Fitting an antibody to ribosomal protein uL29

A surface crowded with carboxylates poses a chemical problem: these groups are well solvated, and a partner that covers them must make up for the water it displaces. The site studied here, on large ribosomal subunit protein uL29, was such a surface, largely helical and rich in glutamate. The binder was an antibody Fv, edited in rounds by a script. All structures and binding effects described here were predicted by computation, and none was measured in an experiment.

Target sequence: MTILHPSEIRDMTPAEREAELEELETELLNSKAVQAAGGAPEDPGRIKEIRRAIARIKTIQREEGDLE

Starting antibody: VH: EVQLVESGGGLVQPGGSLRLSCAASGFSSSKSDVHWVRQAPGKGLEWVASIELDGGDTSYADSVKGRFTISADTSKNTAYLQMNSLRAEDTAVYYCARTGIAISRSRAFAYWGQGTLVTVSS VL: DIQMTQSPSSLSASVGDRVTITCRASQSIDNNLAWYQQKPGKAPKLLIYSASILRSGVPSRFSGSRSGTDFTLTISSLQPEDFATYYCQQTSSTPYTFGQGTKVEIK

This is the structural model for those sequences.
Amino acid sequence: MTILHPSEIRDMTPAEREAELEELETELLNSKAVQAAGGAPEDPGRIKEIRRAIARIKTIQREEGDLE
Amino acid sequence: EVQLVESGGGLVQPGGSLRLSCAASGFSSSKSDVHWVRQAPGKGLEWVASIELDGGDTSYADSVKGRFTISADTSKNTAYLQMNSLRAEDTAVYYCARTGIAISRSRAFAYWGQGTLVTVSS
Amino acid sequence: DIQMTQSPSSLSASVGDRVTITCRASQSIDNNLAWYQQKPGKAPKLLIYSASILRSGVPSRFSGSRSGTDFTLTISSLQPEDFATYYCQQTSSTPYTFGQGTKVEIK
């Protein structure tokens, strides 16, 4: 589960973008908590892709006017 | 906010037909799969049917093949389950569910409606 | 078809207990396993997907793990709101089969 293309994000509704953002931010937070506790990280490449997806969603939310 | 609402349940005699609806709001029309899951009174969950909104592919449990048809009208953001040749063992609460959005690529059923009761009885 | 064997069928526990529920798949499903919580009269609620990923809004006391075809849901410290029925589901291929459920009751 690696890639979220900008076109896929643009096809989402504002509600869908917010829901996916919340999900990715939670996954990132949980991955950081496991790593800080000394557990094995899930997959370094997945963490990087999560951060990229979050950034893309936030950019498109701004472009589409999802603000509030 | 994303929401699913089922309707169309009721009491029907064996051999009869019903059409269930699953109205969606807050979802794009093309990106997640729709599923029907049923639960007989006091029993566990049973997957019934799925439709991929991107491409229209359908799948059915063996217990309903040939009797049930899943479809979708993306312009109305609504999925349907046409149930024909109903039997007593089809009595259940029917839930519609949708997978997570494309980001996770998970097939897990992230969103569920409240369910609609179908009772098949003489 | 992939069968999901869930155990136990029911358990009694006290608030604060560590609870473990298991599911075994009849063949490999990789990480394509979800856990759901269902309370009486309500729709199931997704807790965990991809075997170990916690759904947003689900308390951190819930966790999932995998060893081969054996999957475990753990509640580290049971709370009053956790008394419910839990289901696993394989999401690898149709039919997307569920386990039979585990009812968690107050001791």

Residues were numbered sequentially along each chain, without an antibody numbering scheme. The starting antibody served as the first running best, although the prediction could not place it reliably on the target.

Round 1 put glutamate in place of heavy-chain Ile103, tyrosine in place of heavy-chain Arg105 and glutamate in place of light-chain Tyr49. The variant came out behind in the prediction and was dropped. It had no dependable placement either, so contacts could not explain the result. All three edits made the antibody more negative, which may have suited an acidic target poorly.

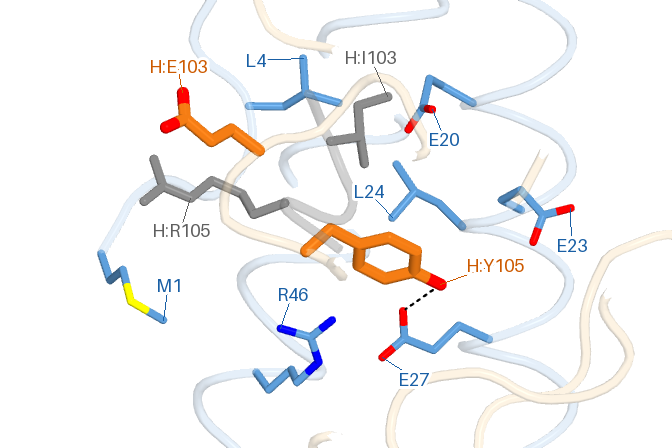
Heavy-chain Tyr105 and Glu103 are shown with target Met1, Leu4, Glu20, Glu23, Leu24, Glu27 and Arg46, with old side chains gray, new ones orange and target residues blue. The close-ups each come from a single predicted structure, whose polar contacts are dashed; only those that persist from model to model count as bonds in the text.

Round 2 tried serine in place of heavy-chain Ile101 and alanine in place of light-chain Ser56. The predicted effect was about neutral, and neither edit was kept. This variant did settle into a defined position. Heavy-chain Ser101 hydrogen-bonded to target Glu20, while light-chain Ala56 lay against target Glu22, Glu23 and Thr26 and bonded to Glu23 through its backbone. Hydroxyls and backbone amides are natural partners for carboxylates, yet here they brought no clear advantage.

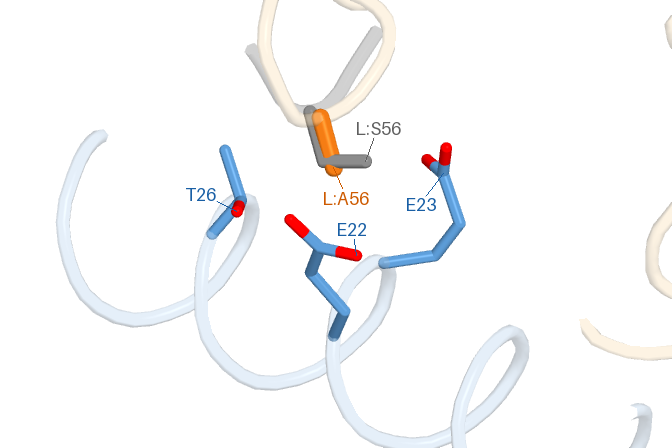
Alanine in place of light-chain Ser56 is shown with target Glu22, Glu23 and Thr26.

In round 3, threonine in place of heavy-chain Ile101 and leucine in place of heavy-chain Ala102 left predicted binding essentially unchanged. The pair shifted hydrophobic bulk one step along the third heavy-chain loop, CDR-H3, but the antibody's placement remained uncertain and the running best stood.

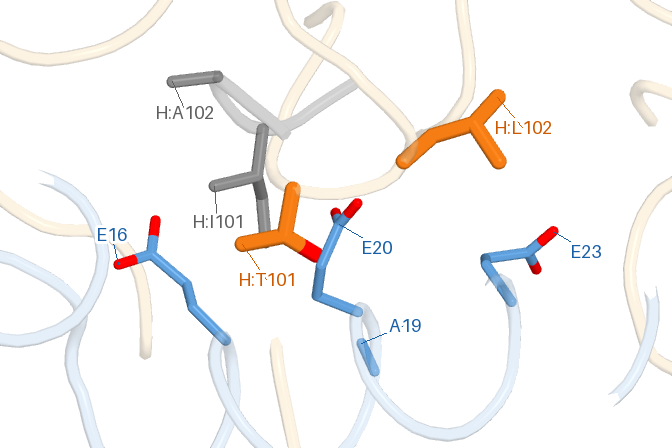
Heavy-chain Leu102 and Thr101 appear with target Glu16, Ala19, Glu20 and Glu23, the old binder superimposed on the new pose.

Round 4 introduced leucine in place of heavy-chain Ile103 and glycine in place of both heavy-chain Ser104 and Arg105. This combination underperformed in silico and was discarded. No trustworthy contacts emerged, though a more flexible loop and the loss of a positive charge were both plausible costs.

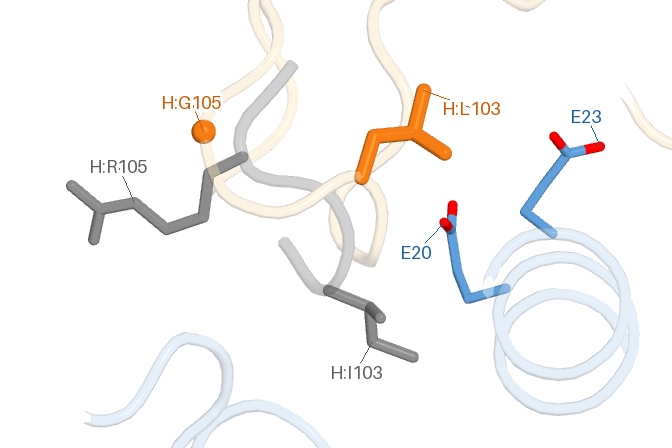
Heavy-chain Leu103 and Gly105 appear with target Glu20 and Glu23, the old binder superimposed on the new pose.

Round 5 paired glycine in place of heavy-chain Ser104 with glutamine in place of light-chain Ser56. The result was a predicted loss, so both serines stayed. One edit removed a small polar side chain and the other lengthened one, but with no settled complex the cause remained unknown.

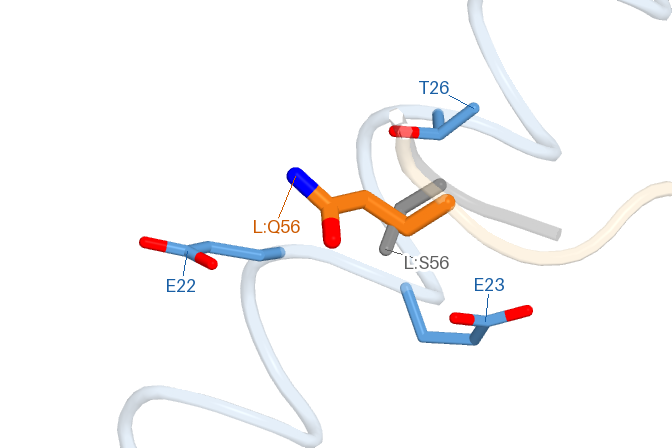
Glutamine in place of light-chain Ser56 is shown with target Glu22, Glu23 and Thr26.

In round 6, isoleucine in place of heavy-chain Gly26 and arginine in place of heavy-chain Ile101 were predicted to impair binding, and were set aside. The interface was again undefined. Adding positive charge was evidently not enough in this pairing, although the branched isoleucine might also have disturbed a backbone shape that glycine allowed.

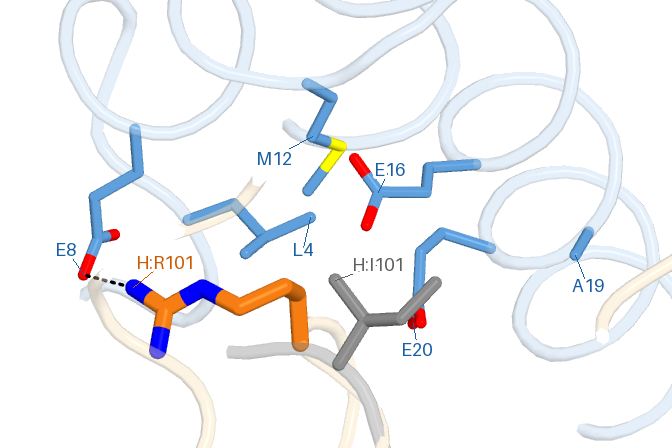
Arginine in place of heavy-chain Ile101 is shown with target Leu4, Glu8, Met12, Glu16, Ala19 and Glu20.

Round 7 combined glycine in place of heavy-chain Ser106, serine in place of heavy-chain Tyr111 and aspartate in place of light-chain Ser56. The predicted effect was negative, and the edits were dropped. An added carboxylate or a missing aromatic ring could have been responsible, but no reliable contacts supported either reading.

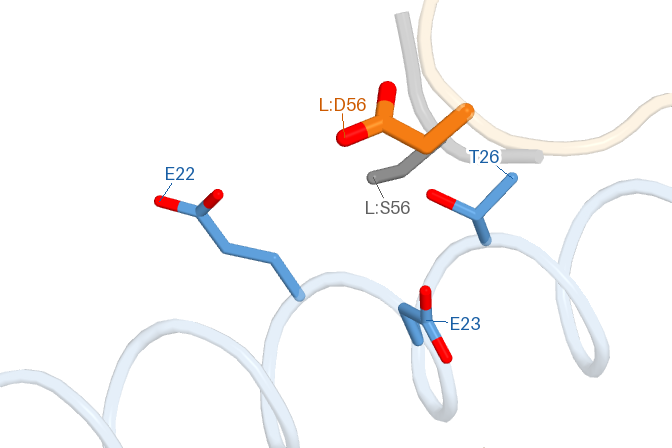
Aspartate in place of light-chain Ser56 is shown with target Glu22, Glu23 and Thr26.

With glycine in place of heavy-chain Ser28 and isoleucine in place of heavy-chain Gly100, round 8 came out roughly level in the prediction. Removing a side chain from the first heavy-chain loop, CDR-H1, and adding one to CDR-H3 left the complex unresolved. Neither edit was retained.

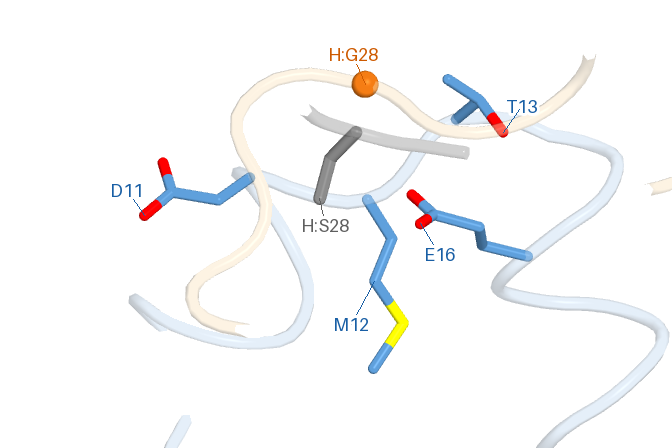
Glycine in place of heavy-chain Ser28 is shown with target Asp11, Met12, Thr13 and Glu16.

Round 9 tested arginine in place of heavy-chain Lys31 and leucine in place of heavy-chain Tyr111. The variant underperformed the running best in silico and was abandoned. The first edit preserved a charge while changing its shape, and the second removed an aromatic ring. Without a credible placement, the loss went unexplained.

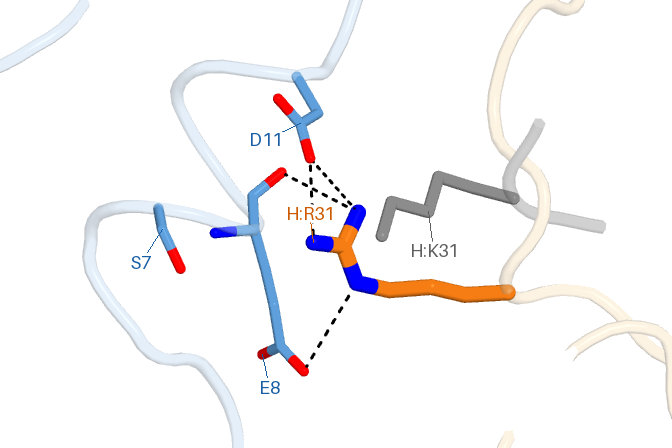
Arginine in place of heavy-chain Lys31 is shown with target Ser7, Glu8 and Asp11.

In round 10, leucine in place of heavy-chain Gly100 and tyrosine in place of light-chain Leu54 made no appreciable difference to predicted binding. The larger side chains produced no definite interface, and the starting antibody remained the running best.

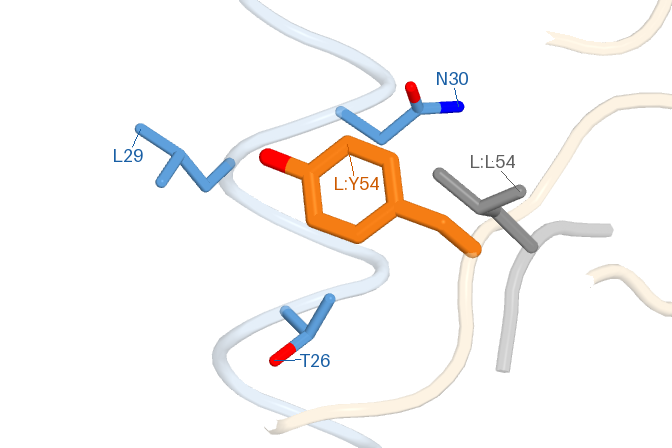
Tyrosine in place of light-chain Leu54 is shown with target Thr26, Leu29 and Asn30.

Round 11 put arginine in place of heavy-chain Ser28 and asparagine in place of heavy-chain Ser29. The variant came out ahead in the prediction and became the running best. The antibody now had a defined position. Its Arg28 hydrogen-bonded to the backbone of target Arg10, Asp11 and Met12 and rested against Thr13, while the backbones of both new residues bonded to target Glu16.

Carbonyls at the end of a helix often lack partners within the protein, and arginine has the reach and the donors to engage several at once. Such capping may have anchored the loop despite the like charge of target Arg17 nearby, although the two edits were not tested separately.

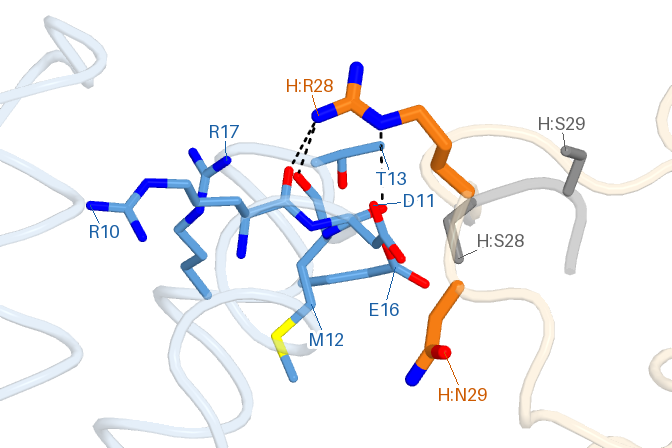
Heavy-chain Arg28 and Asn29, each in place of serine, are shown with target Arg10, Asp11, Met12, Thr13, Glu16 and Arg17.

Round 12 introduced tryptophan in place of both heavy-chain Phe27 and Asp33, with aspartate in place of heavy-chain Gly55. A large predicted loss followed, and the running best was unchanged. Heavy-chain Phe27 had lain against target Glu16, whereas the other two residues had made no persistent contact. After the edits, the antibody could no longer be placed with confidence. Added bulk may have distorted the loops, but this round alone could not single out an edit.

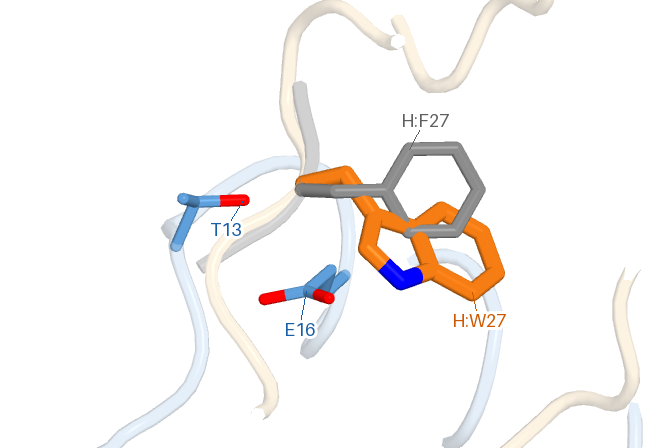
Tryptophan in place of heavy-chain Phe27 is shown with target Thr13 and Glu16.

Round 13 combined tryptophan in place of heavy-chain Phe27, methionine in place of heavy-chain Gly100 and leucine in place of heavy-chain Ile101. Together they were predicted to improve binding, and all were carried forward. The tryptophan kept the contact with target Glu16 and added a hydrogen bond, which a phenylalanine ring cannot supply. Where glycine had only grazed target Glu20, methionine stretched along Ala19, Glu20 and Glu23. The isoleucine had leaned on target Glu23, but leucine met Leu4 and Met12, with its backbone bonded to Glu20.

Elsewhere, heavy-chain Val2 gained contact with target Glu16, heavy-chain Asn29 gained a further hydrogen bond to it, and heavy-chain Arg28 settled against target Met12. Heavy-chain Ile103 lost its contacts with target Glu20 and Leu24, as did heavy-chain Arg105 with target Thr2. The gain plausibly reflected a better fit of nonpolar surfaces, including the methylene stems of the glutamates, but belonged to the edits as a group.

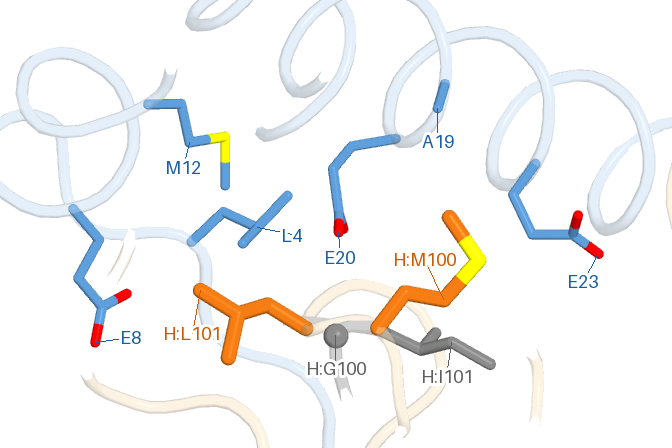
Heavy-chain Leu101 and Met100, in place of isoleucine and glycine, are shown with target Leu4, Glu8, Met12, Ala19, Glu20 and Glu23.

Round 14 tried aspartate in place of heavy-chain Gly55 and arginine in place of heavy-chain Ser104. The predicted effect was positive, giving a new running best. The serine had made no lasting contact, whereas arginine formed a salt bridge with target Glu8 and a hydrogen bond to the backbone of target Ile3. Heavy-chain position 55 had no stable contact before or after, so the arginine was the likelier contributor.

Heavy-chain Trp27 and Asp55 had now each appeared in a predicted gain. That left heavy-chain Trp33 as the main suspect in round 12, though it was never tried alone.

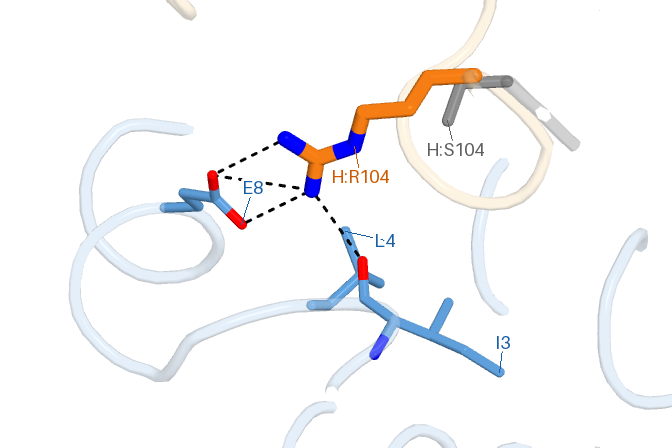
Arginine in place of heavy-chain Ser104 is shown with target Ile3, Leu4 and Glu8.

Round 15 put serine in place of heavy-chain Arg28 and proline in place of heavy-chain Met100. The variant came out far behind in the prediction and was discarded. Serine preserved the backbone bond to target Glu16 but lost arginine's hold on target Arg10 through Thr13. Proline only brushed target Glu20, giving up methionine's broad contact with the helix. Heavy-chain Asn29 also lost its bonds to target Glu16, and heavy-chain Lys31 no longer rested against target Glu8.

New contacts from light-chain Leu54, Arg55 and Ser56 to target Asn30, Glu23 and Glu22, respectively, did not compensate. Both heavy-chain loops appeared to have loosened, and the cost could not be divided between the edits.

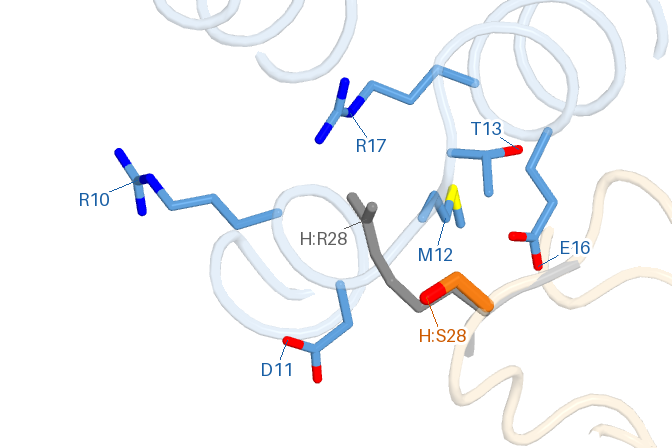
Serine in place of heavy-chain Arg28 is shown with target Arg10, Asp11, Met12, Thr13, Glu16 and Arg17.

The best design overall was that of round 14. It carried heavy-chain Trp27, Arg28, Asn29, Asp55, Met100, Leu101 and Arg104 with an unchanged light chain. It far outperformed the starting antibody in silico, and its interface was modelled with confidence.

Final antibody: VH: EVQLVESGGGLVQPGGSLRLSCAASGWRNSKSDVHWVRQAPGKGLEWVASIELDDGDTSYADSVKGRFTISADTSKNTAYLQMNSLRAEDTAVYYCARTMLAIRRSRAFAYWGQGTLVTVSS VL: DIQMTQSPSSLSASVGDRVTITCRASQSIDNNLAWYQQKPGKAPKLLIYSASILRSGVPSRFSGSRSGTDFTLTISSLQPEDFATYYCQQTSSTPYTFGQGTKVEIK

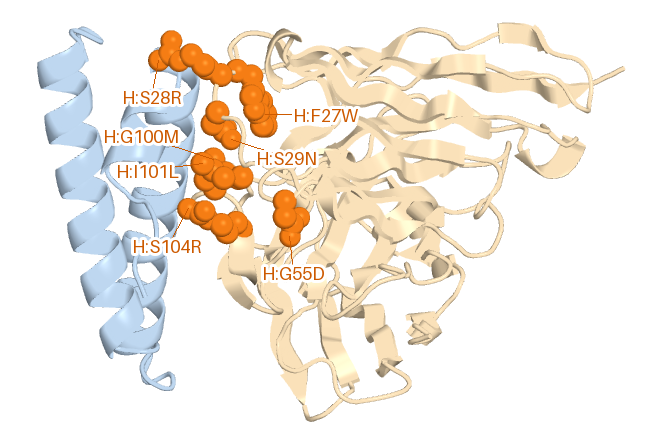
The whole final complex is shown with the target pale blue, the antibody pale orange and the side chains that differ from the start as orange spheres.

The predictions favored well-placed hydrogen-bond donors around a nonpolar center. On the heavy chain, that meant arginine at 28 for the target backbone from Arg10 to Met12, an aromatic ring at 27 and asparagine at 29 around target Glu16, and Lys31 and Arg104 as salt-bridge partners for target Glu8. Methionine at heavy-chain 100 covered the target helix, and leucine at 101 met target Leu4 and Met12. Light-chain Tyr49, Arg55 and Ser56 supplied polar partners for target Glu23, with the tyrosine also reaching Glu27.

Hydrophobic bulk at heavy-chain 100 had brought no predicted gain in the starting background, so it probably depended on side-chain shape or on the surrounding edits. The predictions disfavored combinations that put carboxylates at light-chain 49 or 56, glycines at heavy-chain 104 to 106 or tryptophan at heavy-chain 33, and those that removed heavy-chain Tyr111 or the Arg28 and Met100 pair. Because every edit came with others, these preferences remained inferences. Positive charge appeared to serve best where it met a particular carboxylate or backbone carbonyl.